# Mutations in a minibinder against a Micrococcus VOC family protein

A lone phenylalanine, set in a loop just after two glutamates, marks the site on this target, a VOC family protein from Micrococcus. The site also takes in strands rich in methionine and aromatic residues, a stretch of helix and several other loops. The binder is a helical miniprotein of 63 residues. All structures and outcomes here come from computer prediction, and none has been measured.

Target sequence: MCIIDSAWIDYTAPDFARQQAFYEALFGWSFTDSGEEFGNYRMITKDGASVGGAMDADQLSQMTGEDAPPAAWTVYLRTQDMDATLTAVRENGGAVLVDAMPVGDLGVMAMAEGPGHEVVGFWQSGTLAGHDLPLTPGTSV

Starting binder sequence: DIYDRLPPFVKRLMKRFENSPDGEDVERFIRILERLMRRVEEDPNDPRARRALIFFLYLLARA

The two are predicted to dock like this:
């Protein structure tokens, strides 16, 4: 298993305006609502660099009819070998929630739950990887 | 076919709510997923569709 670094981070929380204001003040992040055609998913940037994404949990509940998810950060860890990563998850007390799924030409995603019930994402880049910028504090690839 | 590329748990959700009052919300959600998958194929360098797709799949996986 070859985990290299963090590929992406997501944030979901209720009372999103307050939570957004907190992170804007703390880190100088900007949240941009991508619009209804993208499910109102927000892109997070700092000084033009991508940090991650976010979603308003109360808005999600209204859109889906499901209970709002609790406040959480989710990380997506970069892997060079998705099959080996998911095998290791299963062998070490975890569970695969979303099995490997291609995302266009960009790569493969998966989601897993660790033995402490933490949810973690995995990303294996394809030939059209997003960007290869080094990690900057408060940003992601 | 986008339906054939959806994870199995999504297909189970679509079937469970097919004829229920909550079915309209599930159908709207699924149409968003389908649109996002299509946009990822059309413009792979646009992170909005890719990231939204991954995020909505994560939420459905937790449901």
């Amino acid at each position: 298993m070859c985990i290299i670094d963090s590929a992406w981070i997501d944030y979901t929380a209720p009372d999103f305006a307050r939570q957004q204001a907190f992170y804007e003040a703390l880190f100088g992040w900007s949240f941009t609502d991508s619009g209804e055609e993208f499910g109102n998913y927000r892109m997070i940037t700092k000084d033009g660099a991508s940090v991650g994404g976010a979603m308003d949990a109360d808005q999600l509940s209204q859109m889906t009819g499901e209970d709002a998810p609790p406040a959480a950060w989710t990380v997506y860890l970069r892997t060079q070998d998705m099959d080996a990563t998911l095998t290791a998850v299963r062998e070490n007390g975890g569970a695969v929630l979303v099995d490997a799924m291609p995302v266009g030409d960009l790569g493969v995603m998966a989601m897993a739950e660790g033995p402490g019930h933490e949810v973690v994402g995995f990303w294996q880049s394809g030939t059209l990887a997003g960007h290869d910028l080094p990690l900057t504090p408060g940003t992601s690839v | 076919d986008i339906y054939d590329r959806l994870p199995p748990f999504v297909k189970r959700l679509m079937k469970r709510f097919e004829n229920s009052p909550d079915g309209e919300d599930v159908e709207r959600f699924i149409r968003i997923l389908e649109r996002l998958m299509r946009r990822v194929e059309e413009d792979p360098n646009d992170p909005r569709a890719r990231r939204a797709l991954i995020f909505f799949l994560y939420l459905l996986a937790r449901a």

The starting design has no reliably predicted position on the target. Mutations are always in the binder, and each mutant is made from, and compared with, the best design so far.

Mutant 1. With p.Asp25Leu + p.Leu36Asp, both in helix 2, the design ranks lower than the start. One mutation trades a negative charge for a hydrophobic side chain, and the other does the reverse. Neither design docks convincingly, so contacts cannot explain the drop.

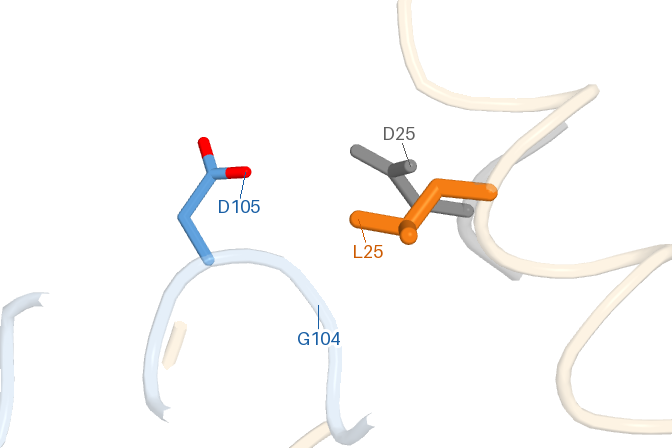
Close-up of p.Asp25Leu with target Gly104 and Asp105, the old binder overlaid on the new pose, showing the old side chain in gray, the new one in orange and target residues in blue. Here and below, any dashes link polar atoms that lie close in one sampled model; some don't hold up in repeat predictions, and the text doesn't count them.

Mutant 2. The helix 2 mutation p.Arg28Phe leaves the ranking about where it was. The new ring rests against target Met63, whereas the arginine had no dependable placement. Aromatic rings generally pair well with methionine, but this contact brings no clear gain, and the mutation is not kept.

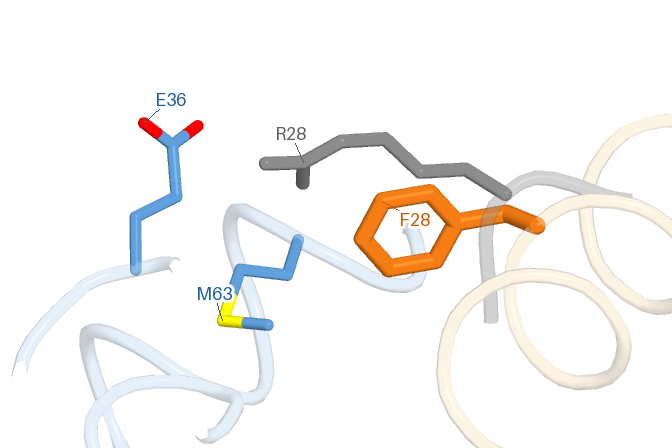
Close-up of p.Arg28Phe with target Glu36 and Met63.

Mutant 3. Combining p.Phe29Leu + p.Arg51Met, in helices 2 and 3, gives a design that ranks about level with the start. Where the original residues had no assignable partners, binder Leu29 grazes target Met63 and Thr64, and binder Met51 lies among target Trp8, Tyr41, Tyr76 and Leu135. A flexible, nonpolar methionine is a reasonable match for that aromatic cluster, yet the pair offers no advantage and is set aside.

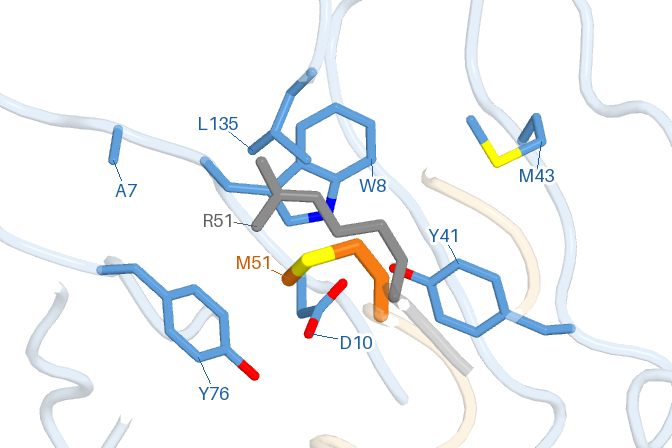
Close-up of p.Arg51Met with target residues including Trp8, Tyr41, Tyr76 and Leu135.

Mutant 4. The helix 3 pair p.Arg48Lys + p.Arg51Ile ranks lower. Lysine preserves the positive charge at position 48, while isoleucine replaces the charge at 51 with a branched hydrocarbon. The binder's placement is uncertain before and after, so the loss cannot be traced to a contact or to either mutation.

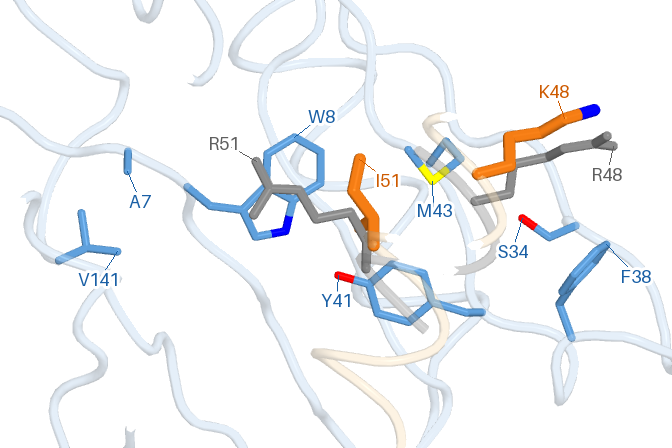
Close-up of p.Arg48Lys + p.Arg51Ile with target residues including Trp8, Phe38, Tyr41 and Met43.

Mutant 5. On its own, p.Arg48Glu ranks lower than the start. It reverses a charge near the beginning of helix 3. An extra carboxylate may be unwelcome on so acidic a target, but no trustworthy pose is available to support that inference.

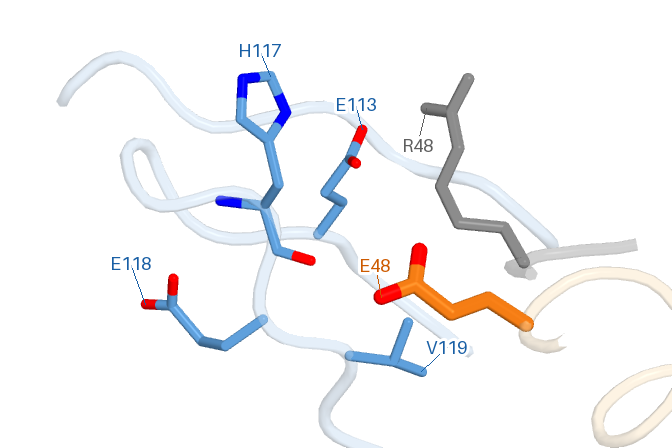
Close-up of p.Arg48Glu with target Glu113, His117, Glu118 and Val119, the old binder overlaid on the new pose.

Mutant 6. After p.Ile54Ser in helix 3, the ranking is essentially unchanged. A bulky hydrophobic side chain becomes small and polar, and the binder still finds no settled position. A tie between two such designs says little about what the position needs, and isoleucine stays.

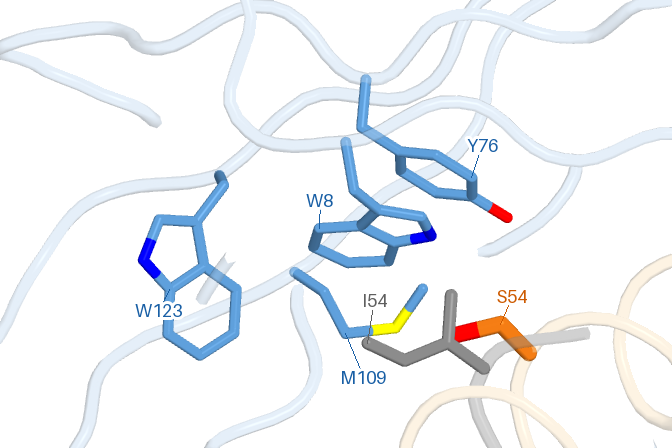
Close-up of p.Ile54Ser with target Trp8, Tyr76, Met109 and Trp123.

Mutant 7. The design carrying p.Ala49Leu ranks lower. Leucine adds bulk where helix 3 had only a methyl group. Both models are too uncertain to show whether that bulk interferes with the target.

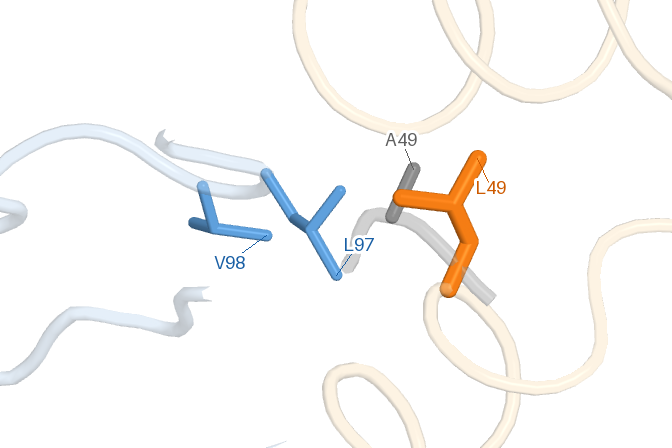
Close-up of p.Ala49Leu with target Leu97 and Val98, the old binder overlaid on the new pose.

Mutant 8. Together, p.Pro47Ala + p.Ala52Asn rank lower than the start. There are no reliable contacts to compare. Proline often suits the first turn of a helix, and asparagine favors helices less than alanine does, so either mutation might unsettle helix 3.

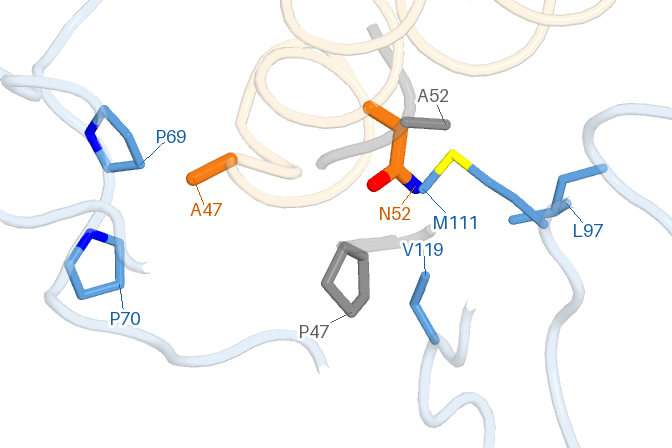
Close-up of p.Pro47Ala + p.Ala52Asn with target Pro69, Pro70, Leu97, Met111 and Val119, the old binder overlaid on the new pose.

Mutant 9. With p.Ala49Thr + p.Leu53Ala, also in helix 3, the binder ranks lower, and the start remains the best design so far. Threonine brings a branch close to the backbone, and alanine removes most of a hydrophobic side chain. Docking remains unresolved, which leaves the cause open.

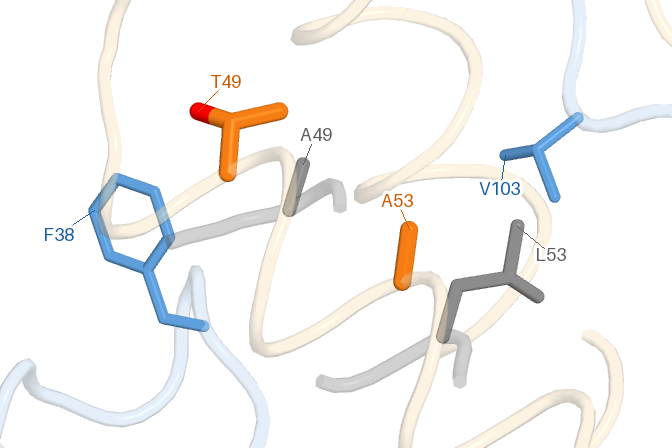
Close-up of p.Ala49Thr + p.Leu53Ala with target Phe38 and Val103.

Mutant 10. The helix 2 mutation p.Phe29Lys ranks far higher and becomes the best design so far. The previously unplaced binder now takes a defined pose. Its Lys29 donates a hydrogen bond to the backbone of target Thr64 and lies along target Glu66, forming a salt bridge with it. Lysine's long stem carries a positive amino group out to this acidic loop. Neither phenylalanine nor the leucine of mutant 3 can make these polar interactions, which plausibly explains the gain.

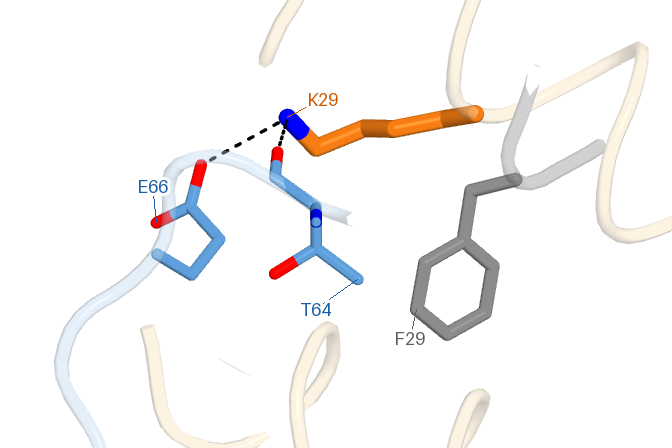
Close-up of p.Phe29Lys with target Thr64 and Glu66.

Mutant 11. Adding p.Arg50Leu + p.Ile54Ser to helix 3 of the Lys29 design makes it rank far lower. Binder Arg50 had reached target Val103, Met109, Trp123 and Val141, with a hydrogen bond to the Val141 backbone, and leucine retains only Val103. Binder Ile54 had nestled among target Tyr76, Val98, Met109, Ala110 and Met111, whereas serine merely brushes the methionines. Binder Arg28 and Arg51 also lose hydrogen bonds to the target backbone. Stripping both hydrophobic packing and polar anchoring probably causes the fall, though the share of each mutation is unknown.

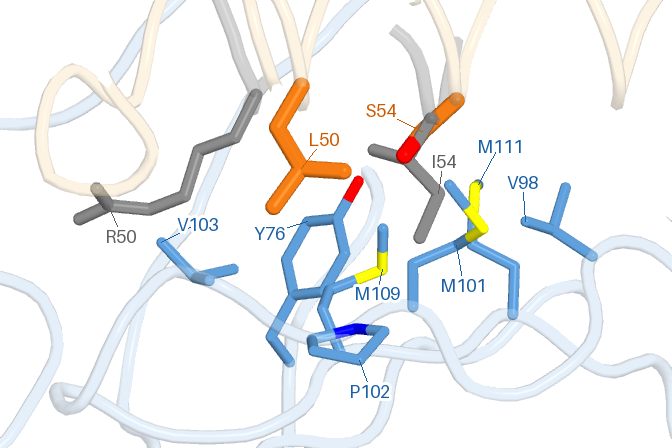
Close-up of p.Arg50Leu + p.Ile54Ser with target residues including Tyr76, Val103, Met109 and Met111.

Mutant 12. The pair p.Leu36Tyr + p.Arg51Phe, in helices 2 and 3, ranks lower than the Lys29 design. Binder Tyr36 keeps leucine's contact with target Phe38 and extends to Gly39 and Met63. Binder Phe51 stays against target Trp8 and Tyr41 and adds Tyr76, but it cannot make arginine's hydrogen bonds to Tyr41 and the Val141 backbone. A hydrogen bond from binder Arg35 to the backbone of target Glu36 goes too. The added aromatic packing seems not to repay these polar losses, although neither mutation is tested alone.

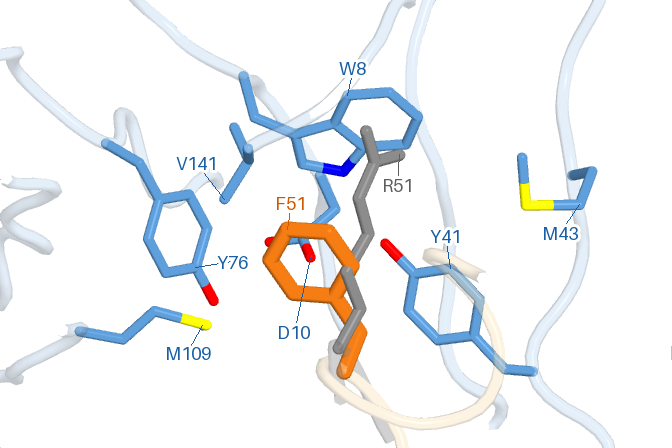
Close-up of p.Arg51Phe with target residues including Trp8, Tyr41, Tyr76 and Val141.

Mutant 13. With p.Ile54Leu, the design holds roughly the same rank. Leucine meets all of isoleucine's partners and also reaches target Trp8, while contacts elsewhere lapse, including that of binder Val40 with target Val103. This hydrophobic patch on the target's strands appears to accept either isomer. Binder Ile54 is retained.

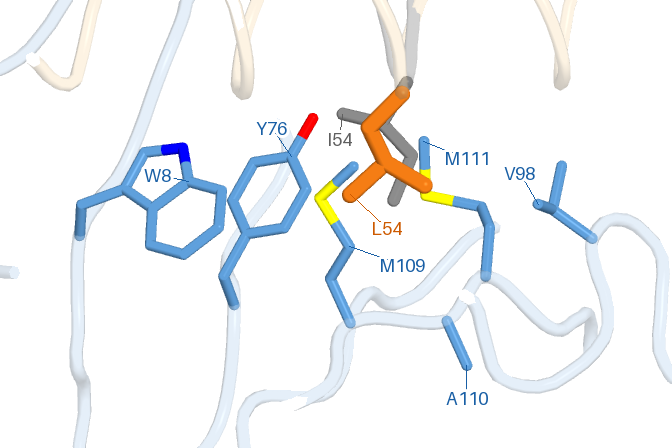
Close-up of p.Ile54Leu with target Trp8, Tyr76, Val98, Met109, Ala110 and Met111.

Mutant 14. The helix 3 mutation p.Leu57Met ranks far lower. Leucine had touched only target Val98, and the longer methionine also reaches Met101. Other helix 3 residues gain contacts, but binder Phe9 parts from target Asp99 and Met101, and binder Lys29 loses its hydrogen bond to target Thr64. Methionine may be intruding on the space that Phe9 uses and nudging the binder out of register.

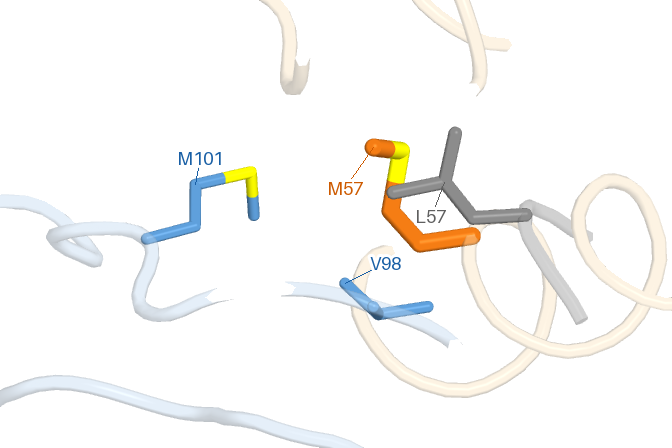
Close-up of p.Leu57Met with target Val98 and Met101.

Mutant 15. Combining p.Arg12Lys + p.Gly23Pro gives a design that ranks higher, and both are carried forward with Lys29. Neither position 12, in helix 1, nor position 23, in the following loop, makes lasting contact with the target before or after. Binder Arg28 even loses its hydrogen bond to the backbone of target Met63, and binder Ile32 its contact with that residue, so the interface does not explain the gain. Proline may stiffen a loop that glycine left flexible, but its effect cannot be separated from that of the lysine.

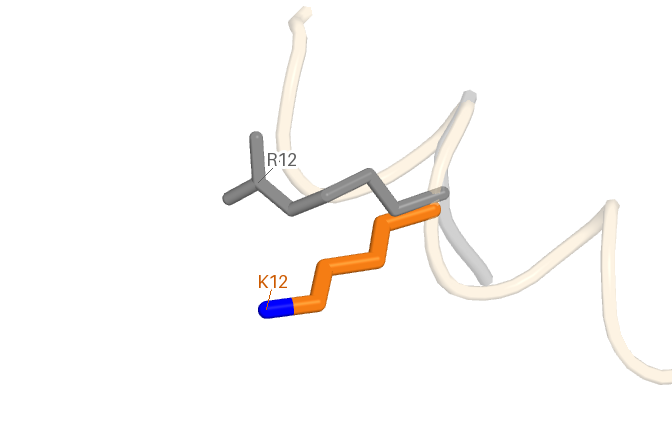
Close-up of p.Arg12Lys, with no target residue near enough to be drawn.

Mutant 16. Against this new best design so far, p.Leu57Phe ranks far lower. The ring gives up leucine's contact with target Val98 and settles on Met101, which binder Phe9 no longer touches. Binder Phe17 and Val40 lose target Glu66 and Val103, respectively, although new contacts form with target Leu60 and Met63. As with methionine, a longer side chain at 57 appears to compete with Phe9 and disturb the wider fit.

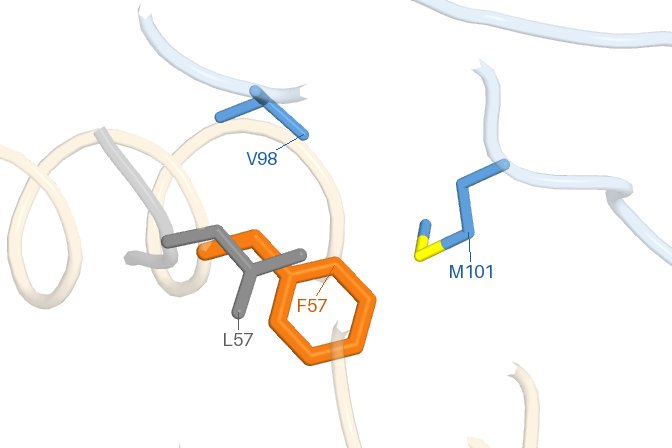
Close-up of p.Leu57Phe with target Val98 and Met101.

Mutant 17. The helix 2 mutation p.Asp25Arg makes no appreciable difference to the ranking and is not adopted. Aspartate had placed its negative charge near target Glu66. Arginine forms a salt bridge there instead, and also lies against target Gly65 and hydrogen bonds to its backbone. The pose shifts, however: binder Pro7 leaves target Met101, and binder Phe9 exchanges target Val98 and Asp99 for Val103. The better local charge match may be offset by this rearrangement.

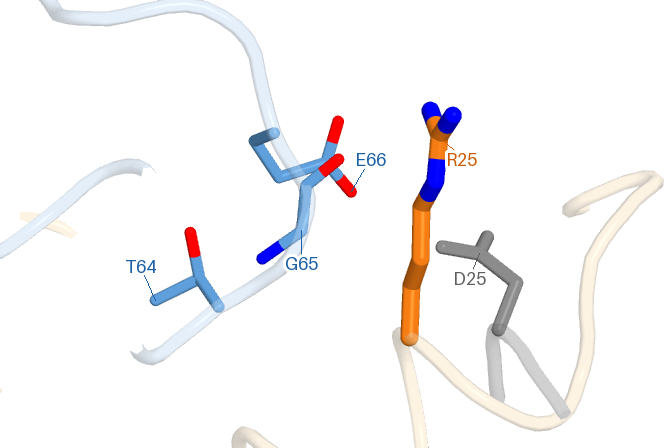
Close-up of p.Asp25Arg with target Thr64, Gly65 and Glu66.

The best design overall is mutant 15, which carries p.Arg12Lys + p.Gly23Pro + p.Phe29Lys. It ranks far higher than the start, and its interface is predicted with confidence.

Final binder sequence: DIYDRLPPFVKKLMKRFENSPDPEDVERKIRILERLMRRVEEDPNDPRARRALIFFLYLLARA

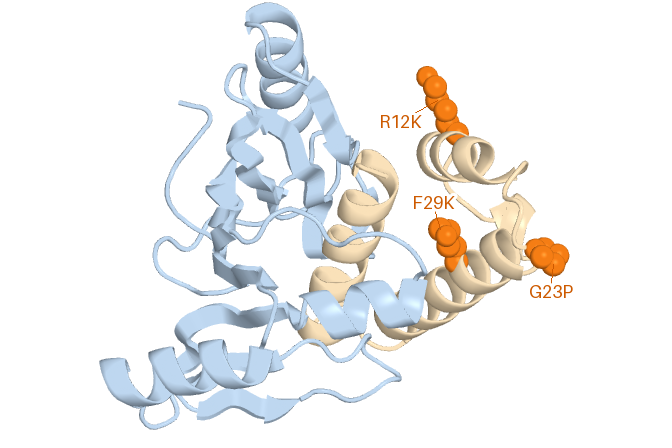
The whole final complex, with the target in pale blue, the binder in pale orange and the side chains that differ from the start as orange spheres.

The predictions favor a binder that lays a hydrophobic helix across the target's strands and secures it with long, positively charged side chains. The clearest preference is for lysine at binder position 29, where it meets target Glu66 and the Thr64 backbone. In helix 3, position 54 suits isoleucine or leucine against target Tyr76, Val98, Met109 and Met111. Position 57 suits leucine, which leaves target Met101 to binder Pro7 and Phe9. Arginines at 50 and 51 lie against target Trp123 and Trp8, respectively, and Arg51 hydrogen bonds to target Ser140 and the Val141 backbone, though these arginines are changed only in double mutants.

Further contacts in the final model come from binder Phe55 on target Met55, binder Tyr58 on target Leu97 and Met111, and binder Leu36, Arg39, Arg48 and Ala49 around target Phe38, the loop phenylalanine. Away from the interface, binder Lys12 and Pro23 are favored as a pair. The predictions disfavor methionine or phenylalanine at 57, shortening 50 and 54 together, and placing aromatic rings at both 36 and 51. An added contact or salt bridge is not in itself expected to strengthen binding, especially when it displaces interactions the binder already has.